# Step Notes on a Nanobody Against a Bacterial Dehydratase

## The covered surface

The binder covered a mostly helical face of the target, together with the loop that follows one of its helices. The target was a putative pterin-4-alpha-carbinolamine dehydratase from bacteria, and the binder was a nanobody. Everything below, structures and changes in binding alike, was computed by a model scoring predicted interfaces; nothing was measured.

Target sequence: MSKLSESEVAELLTALTDWELDPESGAIVRHLEFPTFADAIQFVNRVAQDADDHDHHPDIDIRYRRLKVALISHDVGGLTKRDSRMARLIDEQVRRSGM

Starting nanobody, the first parent: QVQLVESGGGLVQAGGSLRLSCAASGYTSGIAANGWYRQAPGKERELVAGINLKRDISYYADSVKGRFTISRDNAKNTVYLQMNSLKPEDTAVYYCAAWLVDNLDEPYWGQGTQVTVSS

In silico complex, binder last:
């Protein structure tokens, strides 16, 4: 999987409207907040299954009911289509959570 | 049905300017993002400029940074591409794109408008 070009990164960020670029790390990041801690953990478990199924895992920071989810392909030092695919799966899990 | 109608293309001399417009209609959900793509003969279609309306952030391909500006008039449901300091390598068919809030996987596309920059 090759590193995305600048045009492809621009396209990714344009389309993934709930994600933002972290300029320090080069990762794309989504911030989430759930009604309860249990809801946040259930969401993390669903994302974990998708991540294992696709062999691509986000960095997840959990603070009570708030999450910071980050995606980057460390093996190429940047973003790849694996990151955009996982971001879309995570967005789908957000929709399924009924938020 | 969602429709995107492009206008503003044409022939222009190098160093000149054009402004492309794309009016959107027929959608029932809101627009989350707009983009302008271009495709030159023998090349793959590429994003030139995009605007993320939820975060109010614009993105540009390196080849056009500082020369092109994407903007949106929400009242008219119209997105623009201001193209300044045009070069022959900007010659392409330009397509507008819109992502709806309820489907970010694939955008809707316009029919394209030809931009030709003569030396």
């Amino acid at each position: 999987m090759s590193k995305l070009s600048e045009s492809e990164v621009a396209e990714l960020l344009t389309a993934l409207t709930d994600w933002e670029l972290d300029p320090e790390s080069g990762a794309i990041v989504r911030h989430l907040e759930f009604p309860t801690f249990a809801d946040a953990i259930q969401f993390v478990n669903r994302v974990a299954q998708d991540a294992d199924d696709h062999d691509h895992h986000p960095d997840i920071d959990i603070r009570y009911r708030r999450l910071k989810v980050a995606l980057i392909s460390h093996d190429v030092g940047g973003l790849t289509k694996r990151d955009s695919r996982m971001a879309r799966l995570i967005d789908e899990q957000v929709r399924r959570s009924g938020m | 049905q969602v429709q995107l109608v492009e206008s503003g293309g044409g022939l222009v001399q190098a160093g000149g300017s054009l402004r492309l417009s794309c009016a959107a209609s027929g959608y029932t959900s809101g627009i989350a993002a707009n983009g302008w793509y271009r495709q030159a003969p023998g090349k793959e279609r590429e994003l030139v400029a995009g605007i993320n309306l939820k975060r109010d952030i614009s993105y540009y391909a390196d080849s056009v940074k500082g020369r092109f500006t994407i903007s949106r008039d929400n009242a008219k449901n119209t997105v623009y591409l201001q193209m300044n300091s045009l070069k022959p390598e900007d010659t392409a068919v330009y397509y507008c794109a819109a992502w709806l809030v309820d489907n970010l996987d694939e955008p809707y596309w316009g029919q394209g408008t030809q931009v030709t920059v003569s030396s």

Residues were numbered sequentially along each chain, not by an antibody scheme. On the target, Ala10, Glu11, Leu13 and Thr14 offered a largely nonpolar helical patch with an acid at its edge. The loop through Leu16, Thr17 and Asp18 came next, then Glu20 on a strand. Arg88, Asp91 and Arg95 lined a second, charged helix. In the starting model, the binder's CDR2 reached the patch and the loop, while its CDR3 reached the patch and Arg88.

## The CDR3 tip and CDR2

Step 1 made the mutations N103Y and D105Y, both in CDR3. The modelled complex between the target and this variant bound about as tightly as the parent, which was kept. Asn103 had no lasting contact with the target, and neither did Tyr103. Asp105 had formed a salt bridge with target Arg88; Tyr105 lay against that arginine instead. An aromatic ring can rest well on an arginine, which may be why losing the ion pair cost so little.

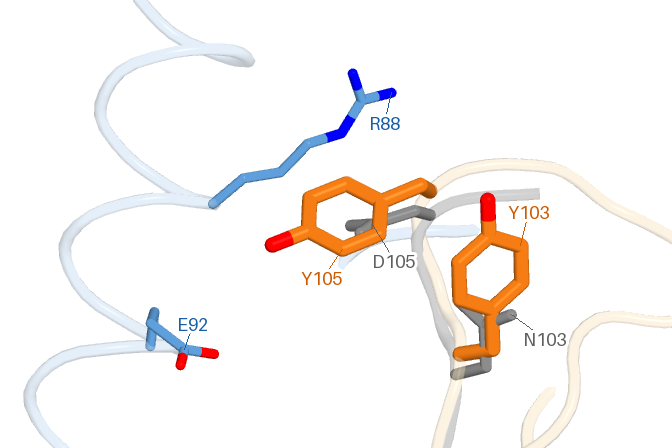
Close-up of N103Y and D105Y near target Arg88 and Glu92, with the old side chains gray, the new ones orange and the target's residues blue. Only one of the repeated predictions is pictured each time, with dashes for its possible hydrogen bonds; only those that persist from model to model count as bonds in the text.

Step 2 made G50F and Y59L, both in CDR2. With these in place, the binder's predicted affinity slipped a long way, and the parent stayed. Gly50 had only grazed target Thr14, while Tyr59 covered Ala10, Leu13 and Thr14. The model found no placement of the variant that it could trust, so no new contacts could be read. Phenylalanine may have been too large for a spot where glycine had no side chain at all, though the pair was not separated.

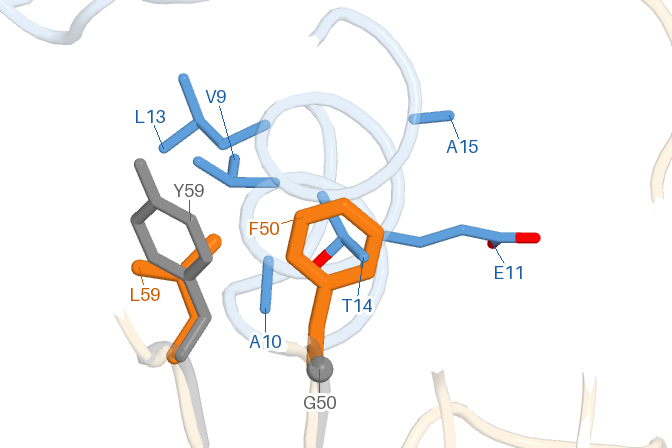
Close-up of G50F and Y59L, with the variant laid onto the earlier design's pose, near target Ala10, Glu11, Leu13 and Thr14.

Step 3 made R55I in CDR2 and L104T in CDR3. Per the model, binding moved upward relative to the parent, and this variant became the new parent. Arg55 had bonded to the backbone of Thr17, Asp18 and Trp19 and formed a salt bridge with Glu20, all on the target; Ile55 only brushed Glu20. Thr104 gained a hydrogen bond from its own backbone to target Arg88, where Leu104 had made only slight contacts. On balance, the contacts did not explain the gain, since more were lost than won.

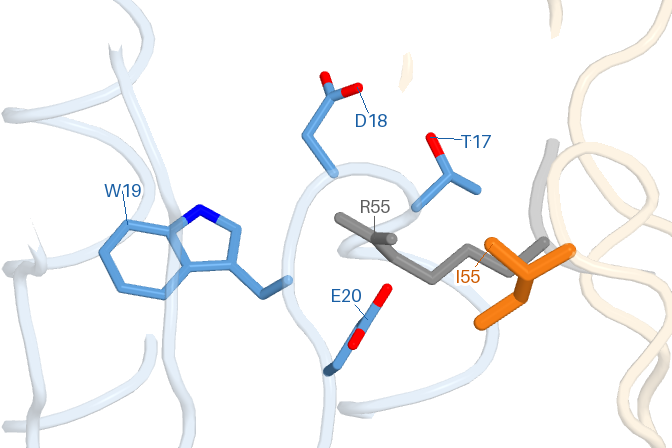
Close-up of R55I near target Thr17, Asp18, Trp19 and Glu20.

Step 4 made A32R in CDR1 and K54E in CDR2. Against the target, the variant was predicted to perform far worse than the parent, which was retained. Ala32 had sat against target Thr17. Lys54 had touched the same threonine and formed a salt bridge with target Asp18. No reliable pose came back. Glu54 would have put a negative charge where the partner was already negative, a likely source of repulsion, although Arg32 may have done harm too.

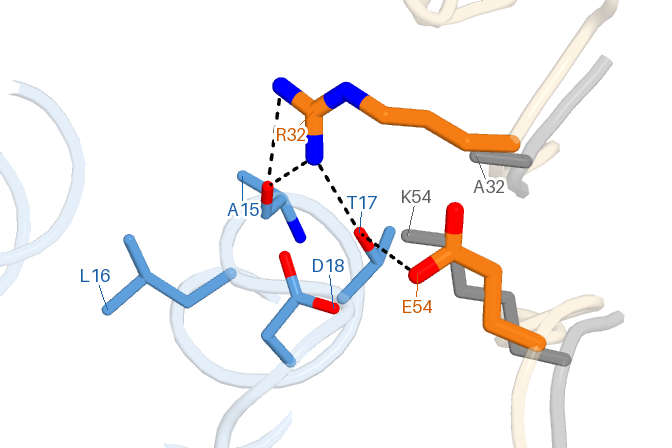
Close-up of A32R and K54E near target Leu16, Thr17 and Asp18.

## CDR2 and CDR3 together

Step 5 made I57K in CDR2 with N103Y and D105Y in CDR3, the last two now on the newer parent. The way I see it, this was a predicted gain for binding, and the variant became the parent. Residue 57 touched nothing on the target before or after. Tyr103 now rested on target Arg95, and Tyr105 replaced the salt bridge to Arg88 with packing. The backbone hydrogen bond from Thr104 to Arg88 disappeared. Ring-on-arginine contact could have helped, but the same tyrosine pair had only ranked level in step 1, so the new background or Lys57 may have mattered.

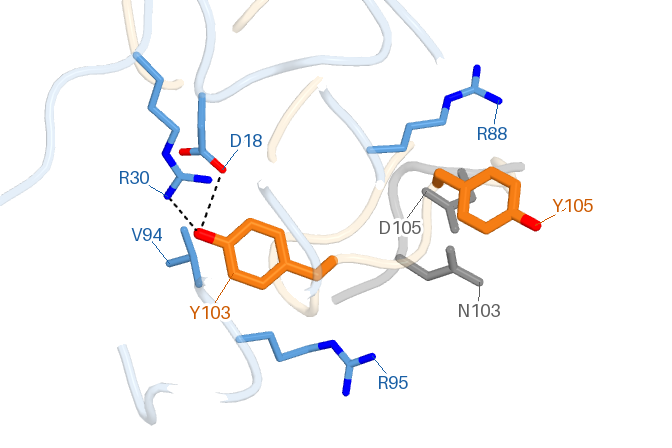
Close-up of N103Y and D105Y near target Arg88 and Arg95.

Step 6 made G50Y and N52Y in CDR2 and Y103K in CDR3. The modelled complex between the target and this variant bound far less tightly than the parent, which stayed in place. Asn52's side chain had hydrogen-bonded to the backbone of target Thr17, Gly50 had skimmed Thr14, and Tyr103 had covered Arg95. The model could not place the variant with confidence. Two bulky rings where a glycine and an asparagine had fitted probably crowded the interface, but the three changes were never told apart.

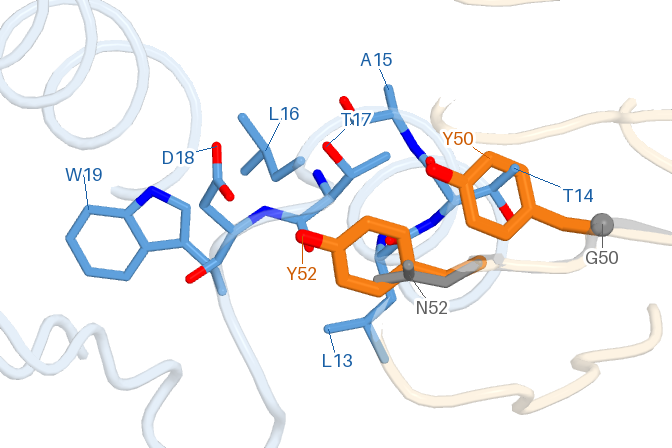
Close-up of G50Y and N52Y, with the variant laid onto the earlier design's pose, near target Thr14, Leu16 and Thr17.

Step 7 made A32L in CDR1 and G50E in CDR2. Where these were made, the binder's predicted affinity slipped heavily, and the parent was unchanged. Ala32 had made a small contact with target Thr17, and Gly50 had come near Thr14. Again no dependable pose emerged. Both new side chains were larger than the old ones, so lack of room was a reasonable inference; which of them mattered more was unclear.

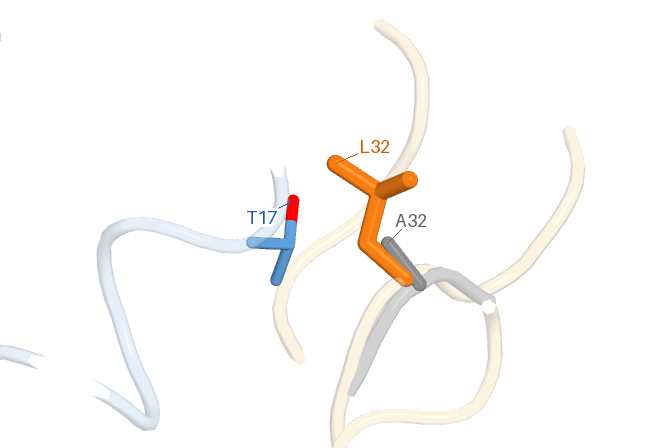
Close-up of A32L, with the variant laid onto the earlier design's pose, near target Thr17.

Step 8 made N34T in CDR1 with I55Y and Y59D in CDR2. Per the model, binding moved sharply downward relative to the parent, which was kept. Asn34 had hardly met target Thr14, Ile55 had rested on Glu20, and Tyr59 had spread over Ala10, Leu13 and Thr14. The variant's position could not be predicted reliably. Asp59 would have swapped a broad ring for a short, charged side chain facing a mostly nonpolar patch, a plausible loss, though it did not act alone.

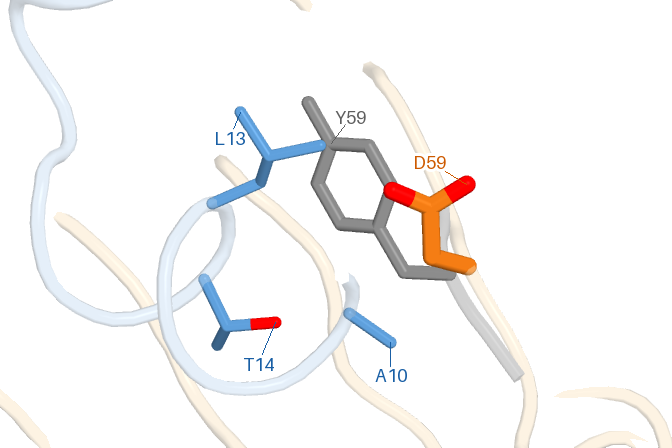
Close-up of Y59D, with the variant laid onto the earlier design's pose, near target Ala10, Leu13 and Thr14.

## CDR1 and the outer part of CDR3

Step 9 made G30S in CDR1 and Y103N in CDR3. Against the target, the variant was predicted to perform on par with the parent, which remained. Residue 30 made no lasting contact either way. Tyr103 had lain on target Arg95, and Asn103 let that contact go. The level result suggested that the ring on Arg95 was worth little in this model, unless Ser30 quietly made up for it.

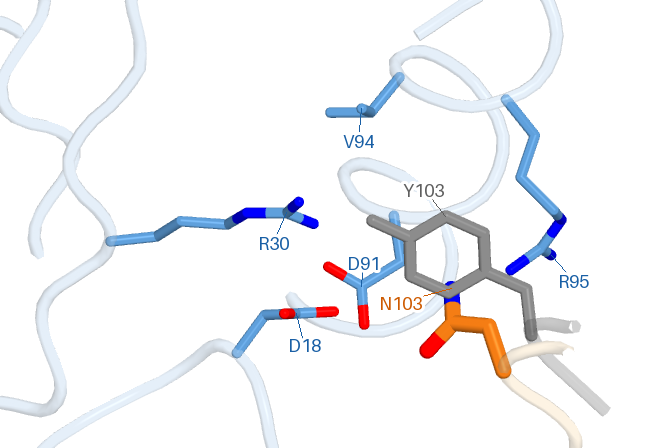
Close-up of Y103N near target Arg95 and Asp91.

Step 10 made N34L in CDR1 and Y103A in CDR3. The way I see it, this was a predicted non-event for binding, and the parent stood. Leu34 grazed target Thr14 just as Asn34 had. Ala103, too short to replace the tyrosine, lost touch with Arg95. The contact with Arg95 again looked dispensable, as it had with asparagine.

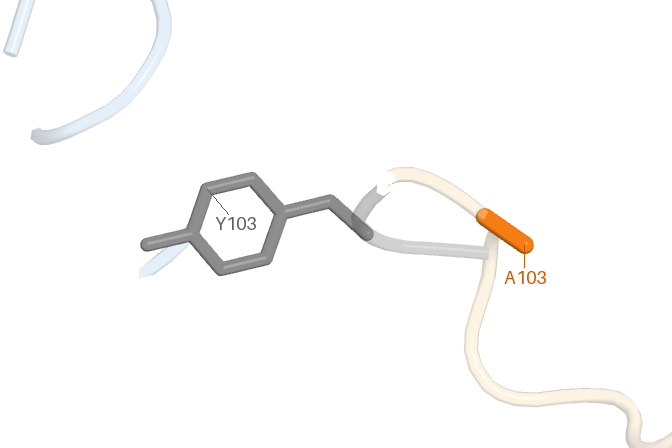
Close-up of Y103A, with the old binder laid onto the new pose and no target residue close enough to be drawn.

Step 11 made V101E and E106T, both in CDR3. The modelled complex between the target and this variant bound more tightly than the parent, and the variant took over as parent. None of the four side chains, old or new, held a steady contact with the target. The contacts therefore offered no explanation, and the two mutations were not separated.

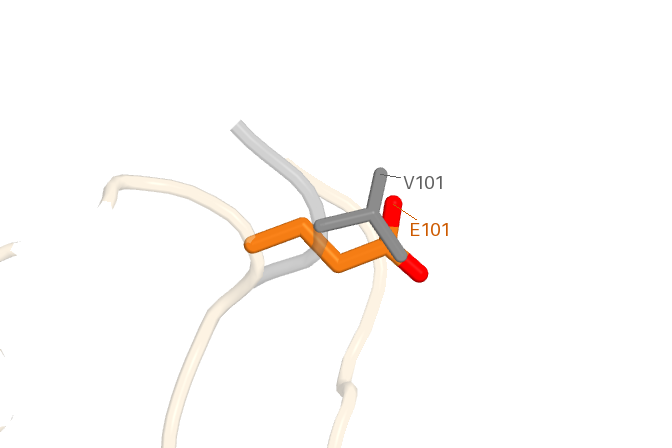
Close-up of V101E, with no target residue close enough to be drawn.

## The helical patch and the CDR3 core

Step 12 made Y59V in CDR2 and Y105Q in CDR3. With both in place, predicted affinity slipped far below that of the parent, which was kept. Tyr59 had covered target Ala10, Leu13 and Thr14; Val59 reached only Ala10. Tyr105 had rested on Leu16 and Arg88 and hydrogen-bonded to Asp91, whereas Gln105 bonded to and packed against Arg88 alone. The backbone hydrogen bond from the binder's Leu47 to target Ser7 also vanished. Valine was probably too small to cover the patch, with an unknown share of the loss due to Gln105.

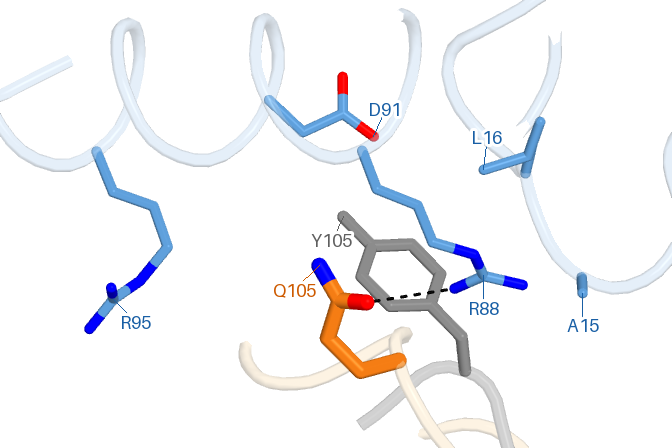
Close-up of Y105Q near target Leu16, Arg88 and Asp91.

Step 13 made N52Q and Y59R in CDR2 and Y103H in CDR3. Per the model, binding moved steeply downward relative to the parent, which held its place. The parent's Asn52 bonded to the backbone of target Thr17, Tyr59 covered the helical patch, and Tyr103 lay on Arg95. No trustworthy pose was found for the variant. Arg59 would have brought a positive charge to the nonpolar Ala10 and Leu13, a poor match by inference, but the longer Gln52 could have contributed.

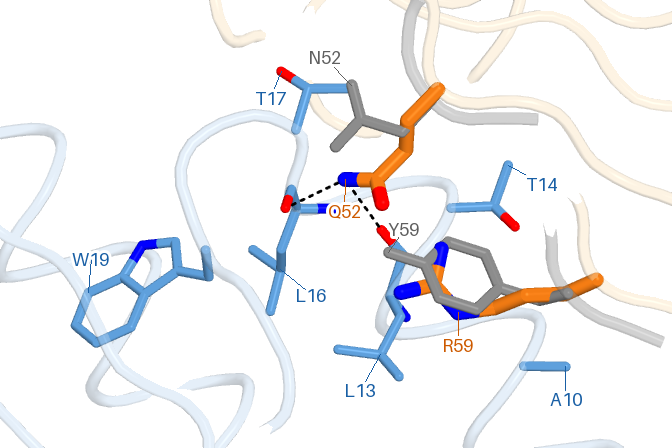
Close-up of N52Q and Y59R near target Ala10, Leu13, Thr14 and Thr17.

Step 14 made W99V and Y105Q, both in CDR3. Against the target, the variant was predicted to perform far worse than the parent, which was retained. Trp99 had packed against target Thr14 and Ala15; Val99 scarcely met them. Gln105 kept only a faint touch on Asp91. Elsewhere, the binder's Tyr37 lost its hydrogen bond to Glu11, and Tyr59 drew away from Thr14. Valine was likely too small to fill tryptophan's place, although Gln105 changed alongside it.

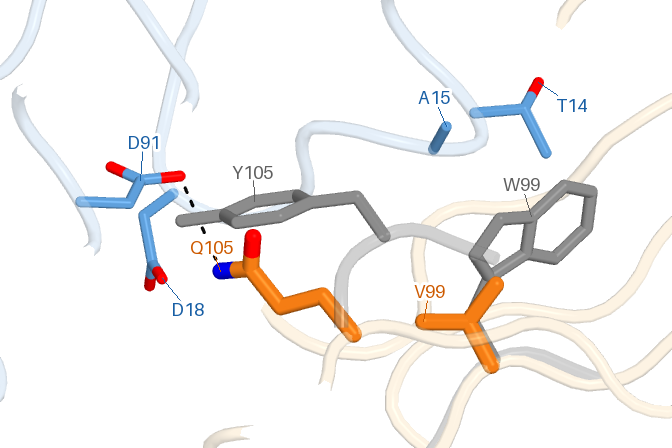
Close-up of W99V and Y105Q, with the old binder laid onto the new pose, near target Thr14, Ala15 and Asp91.

Step 15 made G50R in CDR2 with W99Y and Y105F in CDR3. The way I see it, this was a large predicted loss for binding, and the parent stayed. Gly50 had sat close to target Thr14, Trp99 against Thr14 and Ala15, and Tyr105 against Leu16 and Arg88 with a hydrogen bond to Asp91. The variant had no pose worth trusting. Phe105 kept the ring but lacked the hydroxyl needed for the bond to Asp91, one possible cost among three changes.

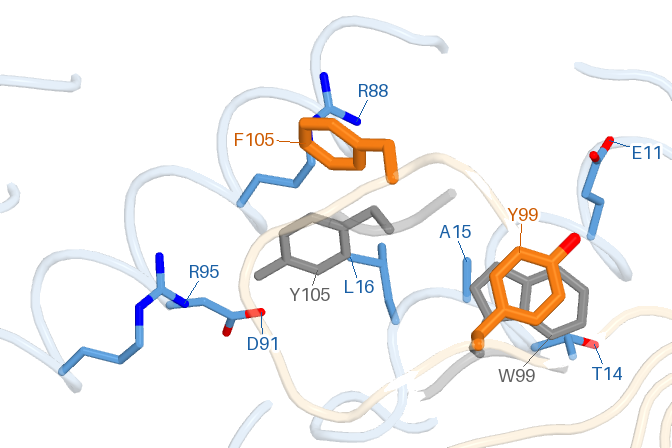
Close-up of W99Y and Y105F, with the variant laid onto the earlier design's pose, near target Thr14, Ala15, Arg88 and Asp91.

Step 16 made I55R in CDR2 with W99I and Y105D in CDR3. The modelled complex between the target and this variant bound far less tightly than the parent, which was unchanged. Arg55 and Asp105 were the starting residues, yet their old salt bridges did not return: Arg55 only skimmed target Thr17 and Asp18, and Asp105 touched nothing steadily. Ile99 kept Ala15 but lost Thr14. The smaller, nonaromatic isoleucine probably covered less of the patch than tryptophan, though the other two changes blurred the cause.

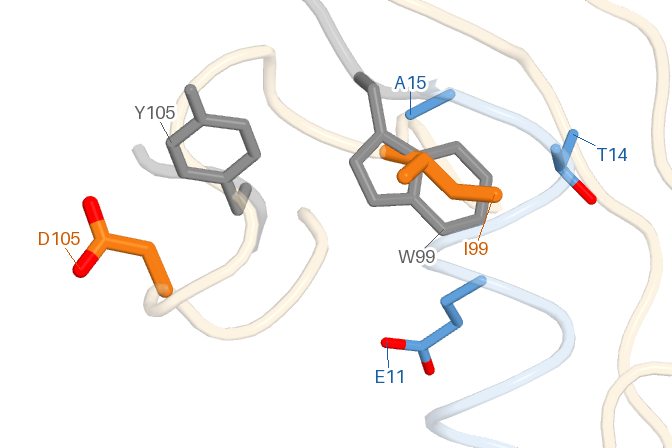
Close-up of W99I and Y105D, with the old binder laid onto the new pose, near target Thr14 and Ala15.

Step 17 made N52A, I55L and Y59P, all in CDR2. Where these were made, the binder's predicted affinity slipped far, and the parent was kept. Asn52 had bonded to the backbone of target Thr17, Ile55 had rested on Glu20, and Tyr59 had covered Ala10, Leu13 and Thr14. No confident arrangement was predicted for the variant. Ala52 had no polar group in its side chain to keep the bond to Thr17, a likely but unisolated part of the loss.

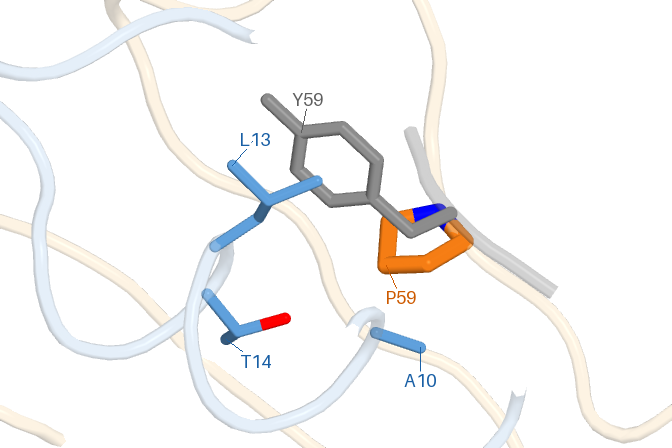
Close-up of Y59P near target Ala10, Leu13 and Thr14.

## The final design

The best design overall was the parent set in step 11. It carried R55I, I57K, V101E, N103Y, L104T, D105Y and E106T, and was predicted to bind far more tightly than the starting nanobody.

Final sequence: QVQLVESGGGLVQAGGSLRLSCAASGYTSGIAANGWYRQAPGKERELVAGINLKIDKSYYADSVKGRFTISRDNAKNTVYLQMNSLKPEDTAVYYCAAWLEDYTYTPYWGQGTQVTVSS

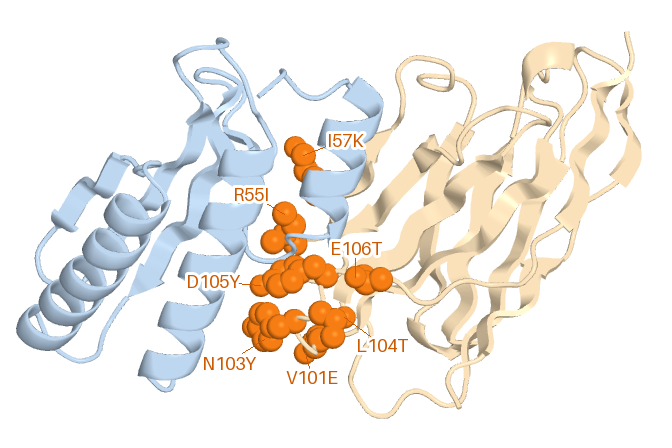
The whole final complex, with the target pale blue, the binder pale orange and the side chains that differ from the start shown as orange spheres.

## What this target wants from a binder

The predictions favored a broad aromatic side chain over the target's helical patch. Tyr59 and Trp99 filled that role, and every replacement tried at either position came with a large predicted loss, always alongside other mutations. Position 50, close to Thr14, favored glycine: Phe, Tyr, Glu and Arg all appeared in variants that fell far behind.

At the Thr17 and Asp18 loop, the predictions favored a small Ala32, an Asn52 able to bond to the target's backbone, and a positive Lys54 to pair with Asp18. Larger residues at 32, substitutes at 52 and an acid at 54 are best avoided, though none was tested alone. Ile55 arrived with a gain, and Arg, Tyr and Leu there came only in losing combinations.

Beside Arg88 and Asp91, Tyr105 offered both a ring and a hydrogen bond. Asp105 had ranked level with it early on, so its advantage remains uncertain. Position 103 looked forgiving, since Asn and Ala did about as well as Tyr. The gains that came with mutations at 57, 101 and 106, which touched nothing, are a reminder that contacts alone did not account for every prediction.